# Fitting a minibinder to a glycerol-3-phosphate responsive antiterminator

The surface this binder covers is made mostly of loops and strands, with a few helical positions, and it mixes hydrophobic side chains with charged ones. It belongs to a glycerol-3-phosphate responsive antiterminator from Eubacteriales, possibly a single domain of that protein. The binder is a helical protein of 94 residues.

Target sequence: MIRFKHPTVIAAVRTDADFASALTSESRLIFDLMPSIRKVKERTDRAHQAGKRLFLHMDLVEGIGKDAAGLEYVREQGADGIISTRAGMIRPAKETGLLTVQRFFMVDSQSVRTAEETLKTTRADMIEVMPGLLPKVIEKLAVSGRTPVIAGGLIETVEEIRAAFAAGASAVSTAKVELWKNFARLTENVTADD

Starting binder sequence: DRIAELYLRFLELDDKEALIEAIRLLGRRYGRRGGRFSPEELRRVLREEARRFRRWARRHRGDEYTDEQIDYMARAEPVVYRRGLRLVAEADAQ

In silico complex, binder last:
Amino acid sequence: MIRFKHPTVIAAVRTDADFASALTSESRLIFDLMPSIRKVKERTDRAHQAGKRLFLHMDLVEGIGKDAAGLEYVREQGADGIISTRAGMIRPAKETGLLTVQRFFMVDSQSVRTAEETLKTTRADMIEVMPGLLPKVIEKLAVSGRTPVIAGGLIETVEEIRAAFAAGASAVSTAKVELWKNFARLTENVTADD
Amino acid sequence: DRIAELYLRFLELDDKEALIEAIRLLGRRYGRRGGRFSPEELRRVLREEARRFRRWARRHRGDEYTDEQIDYMARAEPVVYRRGLRLVAEADAQ
């Protein structure tokens, strides 16, 4: 469903201030790490007004059920998708019509194989790997699967972003405001003829 | 276990302040100011903290995460610890 035509940097936001910064940034996709029943409608409306998509981390959502009714609620409020570590959230979210990111904690080849097996049953639209700093893990996922890979967690430098993309990630999720730029612009001063 | 709680908060929310505090508390737990350990000490400390984290998470978050997910989170501690040391150093410089 969602397609990454170009390497993409995702704004991962926690606070109201960071959300406001994300709205004026070059990032076209926002991951709301701390969604709340009090804020979903407003944040979704504002993201859309700024030409951006909003995905909600459902694992720690405030005031919304982590069930089919809660997923229908966030879809009705206009959310574009959800992120979850739980297979039990991914399948109902897909049935509700939400885009899905399944987040996995991975450190080695064994964890990659386990995630690939789980993904065969959940069929998440995208996979996010945490930590995002392990190129060999990213490479193994990107080569073996058709699912776009998001490198998330611990990424704080342009060099780390480049390494994730070089390893085959389609996107990088970072909470570092200074990195919420189109990837081409992040590299512009280094490779100006690109 | 406050260190375990802060570590998980960092993993879930990318909460830098939680990781900084976790590193400082780790230093206090093992008597190393600033959370800096020799390589041999670090291996022992992180092995013990991984056991503590698994116990705490299974008890308190087992309805949200499988045992396998908890194990992978515990095994990420060396990567996260190295980043946490940088964050503490940056915070101390300010």

All structures and outcomes here are computed predictions, not measurements. Each variant makes one change to the best design so far and is compared with it.

## Helices 1 and 4 at the interface

Problem: Binder L87, on helix 4, only grazes target E156. Does L87E make the binder grip the target better?

Solution: No, it is predicted to bind worse, so L87 stays. The variant has no reliable bound model, but placing a new negative charge near target E156 plausibly causes repulsion.

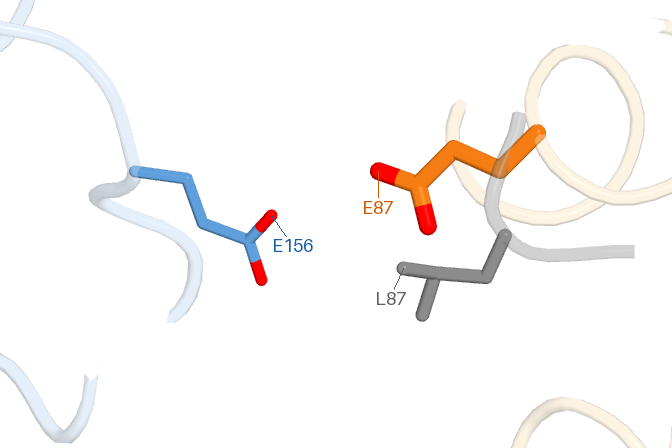
L87E beside target E156, laid onto the earlier design's pose, with the old side chain gray, the new one orange and target residues blue. Throughout, dashed lines are the polar contacts of just the one model drawn; a bond that most other predictions lack is treated as absent in the text.

Problem: Binder E12, on helix 1, rests against target L60. If we introduce E12A, should we expect the binder to improve?

Solution: No, expect a decline, and E12 is retained. The binder's placement becomes uncertain. Alanine may be too short to fill the space beside target L60.

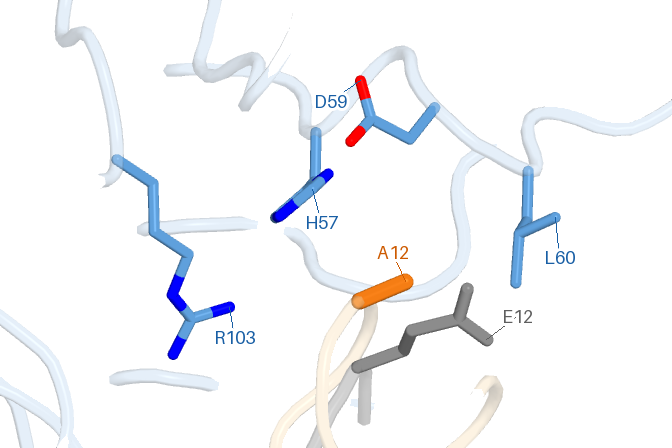
E12A with target H57, D59, L60 and R103.

Problem: Binder L11, on helix 1, nestles against target F105 and M130, and its backbone hydrogen-bonds to target R103. How does L11V compare with the best design so far?

Solution: It probably underperforms and is set aside. No dependable arrangement of the complex emerges. Valine is shorter and branches nearer the backbone, so it may not reach the hydrophobic surface that leucine covers.

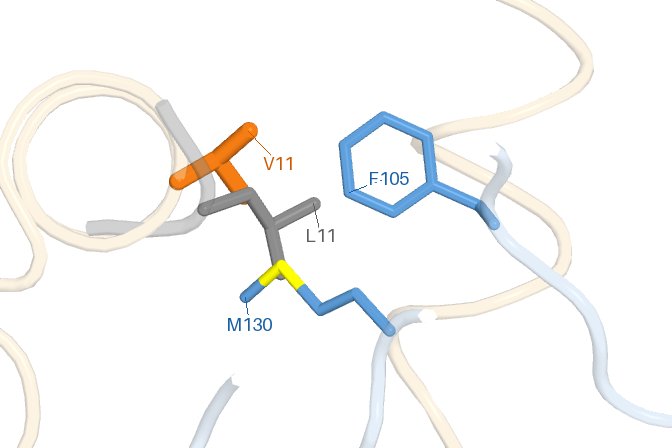
L11V with target F105 and M130.

Problem: Binder R75, on helix 4, lies against target V107 and forms a salt bridge with target D108. With R75E, would the complex be more or less stable?

Solution: Less stable, by prediction, so R75 remains. The new contacts cannot be read with confidence, but reversing the charge likely sets the side chain against the acidic target D108.

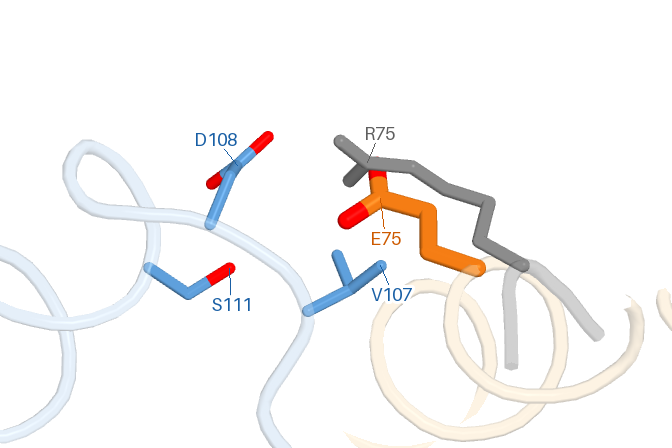
R75E with target V107, D108 and S111.

Problem: Binder A76, on helix 4, touches target P131. Would A76S be worth keeping for binding purposes?

Solution: Yes, predicted binding improves greatly, and this becomes the best design so far. S76 still touches target P131. Elsewhere, binder D14 gains a hydrogen bond to the backbone of target A175, and binder K16 and L19 meet target E156 and L154 respectively, while binder L11 loses target M130. The serine's own contact does not explain the gain, which may come from a subtle reseating that brings in helix 2 and the loop before it.

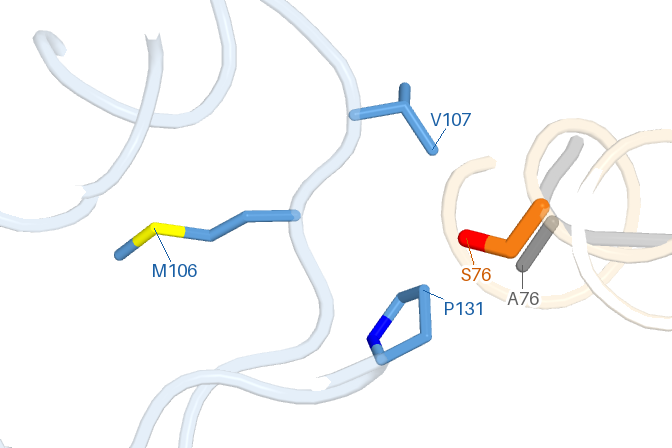
A76S with target M106, V107 and P131.

## Helix 1 and the target loop around L154

Problem: Binder F10, on helix 1, leans on target L154. What does F10L do to the strength of the complex?

Solution: It weakens the modelled complex greatly and is dropped. The binder cannot be placed reliably, so contacts do not explain why this swap between hydrophobic residues costs so much.

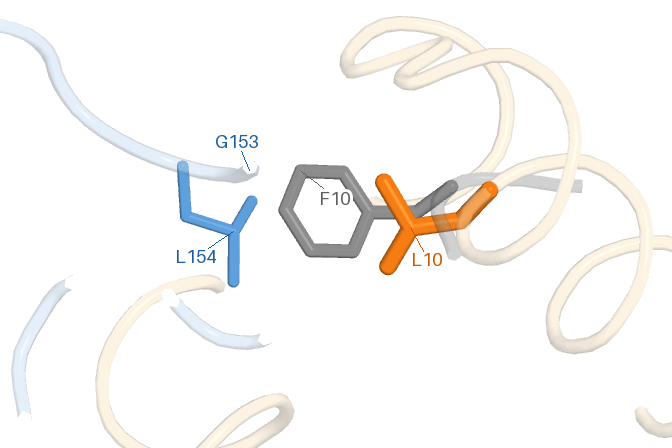
F10L with target G153 and L154.

Problem: Starting again from binder F10 against target L154, does F10W make the binder hold the target better?

Solution: No, it is predicted to bind worse and is not kept. W10 reaches target M130 and G153 as well as L154. However, binder E12 loses a backbone hydrogen bond to target R103, binder L13 leaves target L33, and binder D14 loses its bond to the backbone of target A175. The larger ring may make its contacts at its neighbours' expense.

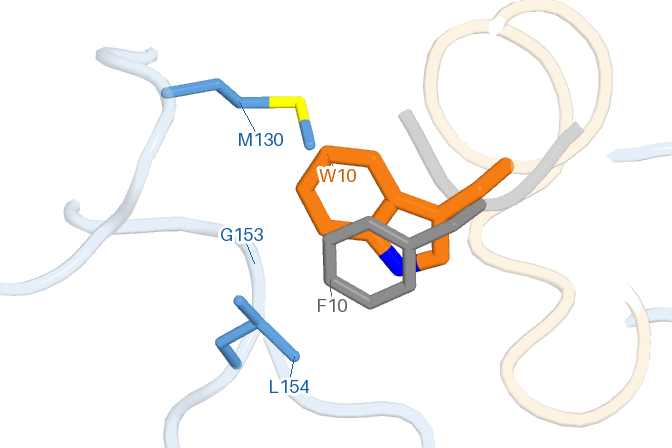
F10W with target M130, G153 and L154.

Problem: F10S replaces the binder ring that meets target L154 with a small polar group. Should we expect the binder to improve?

Solution: Yes, a large improvement is expected, and F10S joins A76S. S10 hardly reaches target L154, but binder D14 now contacts target G153 and hydrogen-bonds to the backbone of target L154, and binder V79 meets target L133. Binder R9 is no longer near the like charge of target R14. Binder L11 gives up its backbone bond to target R103, and binder L87 its contact with target E156.

Serine may let the binder's loop settle closer to the target. Size alone cannot be the rule, since leucine fares worse than either aromatic residue.

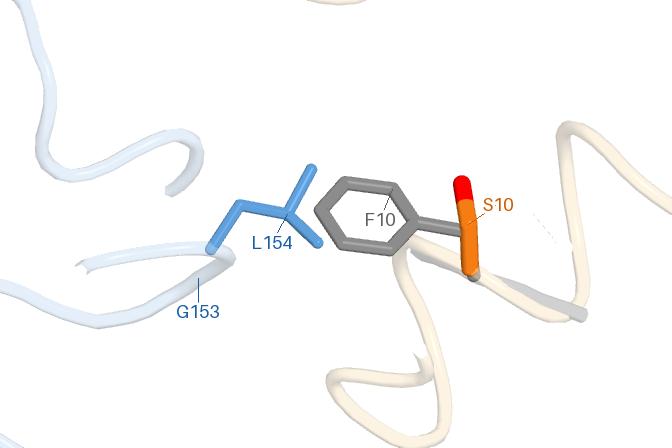
F10S with target G153 and L154.

## Charged positions on helices 3 and 4

Problem: Binder D67, on helix 4, has no lasting contact with the target. How does D67E compare with the best design so far?

Solution: It probably matches it, and D67 stays. E67 finds no consistent partner either, so a longer side chain of the same charge presumably has little to act on.

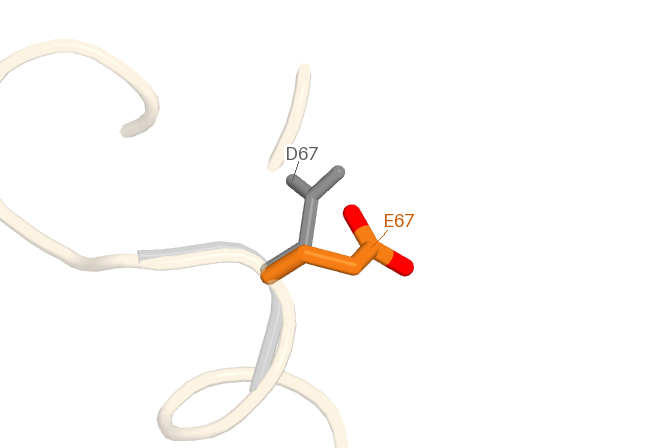
D67E, with no target residue near enough to draw.

Problem: Binder E68, on helix 4, just brushes target T114 in the current model. With E68R, would the complex be more or less stable?

Solution: About equally stable, by prediction, so E68 is kept. R68 lightly touches target Q110 instead. Both contacts are marginal and involve uncharged partners, which may be why the charge reversal is tolerated.

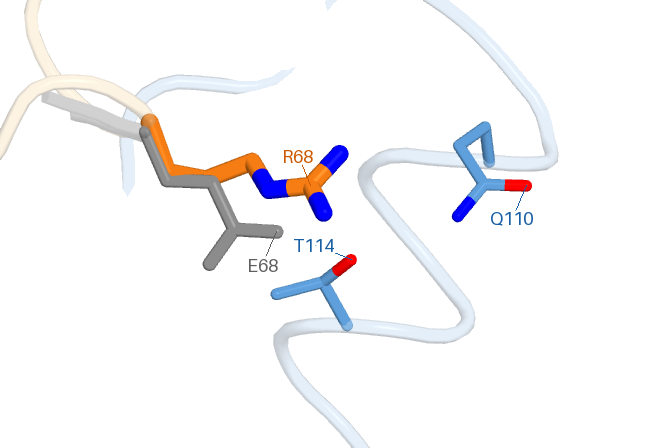
E68R with target Q110 and T114.

Problem: Binder R83, on helix 4, lies against target L133 and E156, hydrogen-bonds to the backbone of target L154 and forms a salt bridge with target E160. Would R83K be worth adopting?

Solution: Yes, computed binding improves, and R83K is carried forward with A76S and F10S. K83 keeps the packing and the salt bridge but lacks the hydrogen bond, while binder Y72 gains contact with target Q110. Lysine may supply the charge in a shape that fits more easily, though the contacts do not settle this.

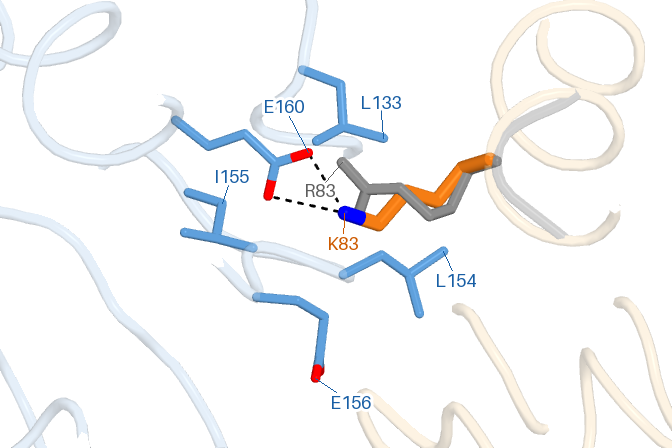
R83K with target L133, L154, E156 and E160.

Problem: Binder E40, on helix 3, does not consistently touch the target. What does E40A do to the strength of the complex?

Solution: Nothing notable is predicted, and E40 stays. A40 does not engage the target either, which probably accounts for the result. Binder Y72 loses its contact with target Q110 at no apparent cost.

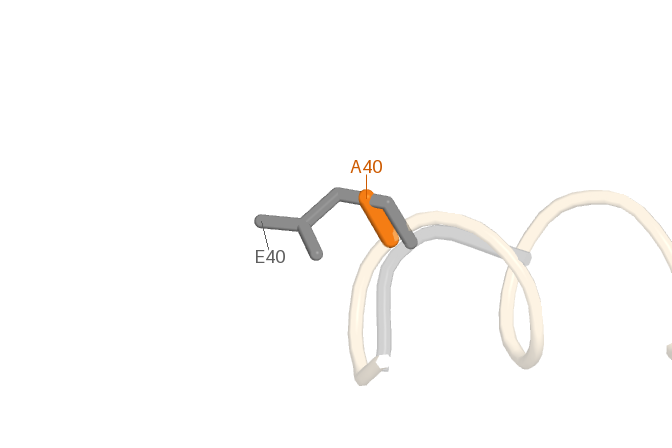
E40A, with no target residue within drawing range.

Problem: Binder R75 still contacts target V107 and pairs with target D108, and now also hydrogen-bonds to target Q110. Does R75L make the binder bind better?

Solution: No, predicted binding stays about the same, so R75 remains. L75 keeps only the contact with target V107. Binder E68 loses a hydrogen bond to target T114, and binder Y72 parts from target Q110. Taken with R75E, this suggests that the salt bridge is dispensable if V107 stays covered, whereas an acid near D108 is unwelcome.

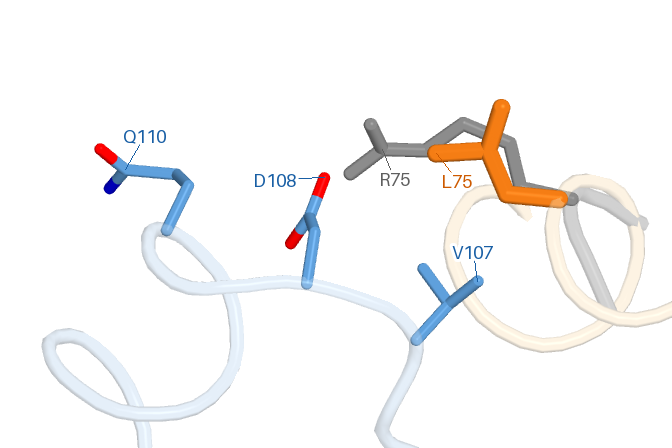
R75L with target V107, D108 and Q110.

## Around target L60, T85 and T114

Problem: Binder E12 rests on target L60, and its backbone hydrogen-bonds to target R103. If we introduce E12I, should we expect an improvement?

Solution: No, expect no meaningful difference, and E12 is retained. I12 keeps the backbone bond and meets target F105 in place of L60. Binder L11 and Q69 gain contact with target P131 and F105 respectively, but binder R9 again approaches the positive target R14. Given the decline with alanine in the starting design, bulk may matter more here than charge.

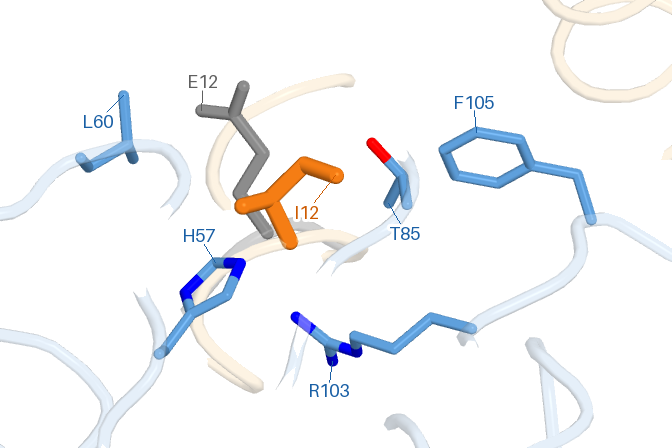
E12I with target H57, L60, T85, R103 and F105.

Problem: In the best design so far, binder E68 sits against target T114 and hydrogen-bonds to it. How does E68S compare?

Solution: It probably performs about the same and is not taken up. S68 makes no persistent target contact, and binder Y72 loses target Q110. As with E68R, the link from this position to target T114 appears to contribute little.

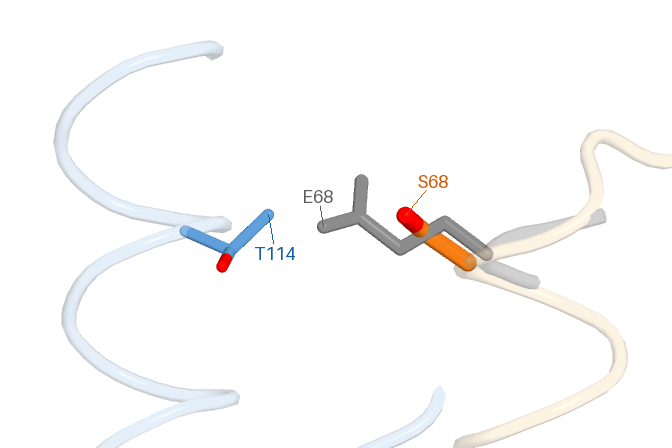
E68S with target T114.

Problem: Binder Q69, on helix 4, hydrogen-bonds to the backbone of target T85. With Q69R, would the complex be more or less stable?

Solution: Far less stable in the prediction, so Q69 stays. R69 loses that bond and lies near target R86. Binder L11 gains target P131 and L154, and binder E12 gains target F105, but binder Y65 and Y72 lose contact with target F105 and Q110 respectively, and binder E68 loses its hydrogen bond to target T114. Trading a backbone hydrogen bond for repulsion between two arginines is a likely cause.

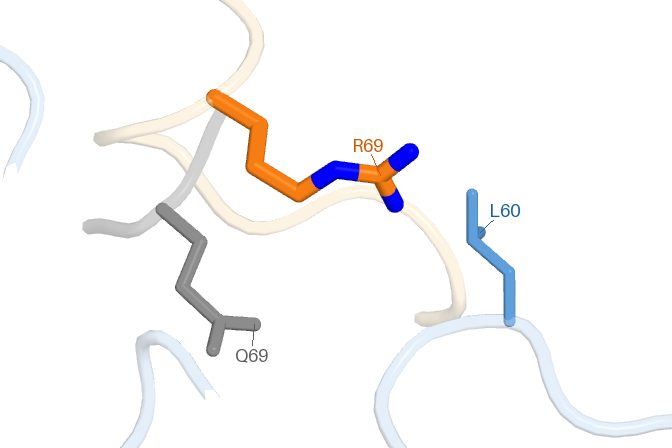
Q69R with target L60, the old binder laid onto the new pose.

Problem: Binder R61, on helix 3, makes only glancing contact with target L60. Would R61N be worth keeping?

Solution: No, predicted binding declines, and R61 remains. N61 has no regular target partner. Binder L11 gains target P131 and L154, but binder E12 comes near the like charge of target D59. Binder D14 and Y65 lose contact with target G153 and F105 respectively, and binder E68 loses its hydrogen bond to target T114. The arginine's faint contact explains little, though its charge may help offset nearby acids.

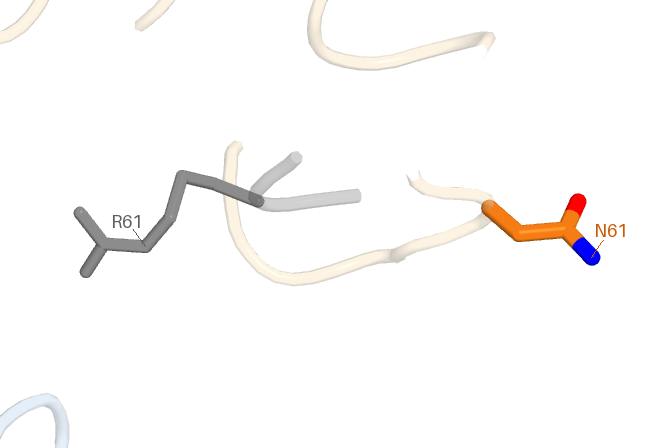
R61N, with the old binder laid onto the new pose and no target residue close enough to draw.

## The whole interface

The best design overall carries F10S, A76S and R83K. It ranks far above the start, and its interface is predicted with confidence.

Final binder sequence: DRIAELYLRSLELDDKEALIEAIRLLGRRYGRRGGRFSPEELRRVLREEARRFRRWARRHRGDEYTDEQIDYMARSEPVVYRKGLRLVAEADAQ

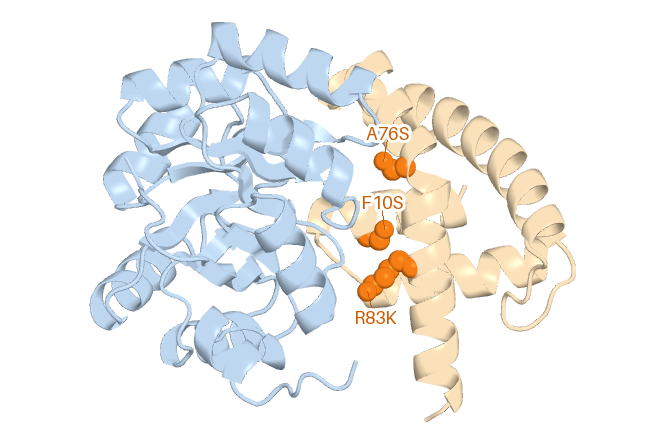
The whole final complex, with the target pale blue, the binder pale orange and side chains that differ from the start as orange spheres.

The predictions favor hydrophobic cover for the target's nonpolar patches. Binder L11, Y65, Y72 and M73 gather around target F105, binder L13 covers target L33, M34 and L60, and binder L19, V79 and V80 share target P131, L133, L134 and L154. Of these binder positions only 11 is varied, and there leucine is preferred to valine.

Among the binder's polar positions, the predictions favor serine at 10 and 76, both accompanied by new hydrogen bonds from binder D14 to the target backbone. They prefer glutamine to arginine at 69, facing the backbone of target T85, lysine to arginine at 83, facing target E160, and arginine to asparagine at 61. Position 12 accepts glutamate or isoleucine, position 75 accepts arginine or leucine, and positions 40, 67 and 68 tolerate the changes tried.

The predictions argue against alanine at binder position 12 and large hydrophobic residues at 10. They also disfavor adding like charges across the interface: an acid at binder 75 or 87 near target D108 or E156, or an arginine at binder 69 near target R86.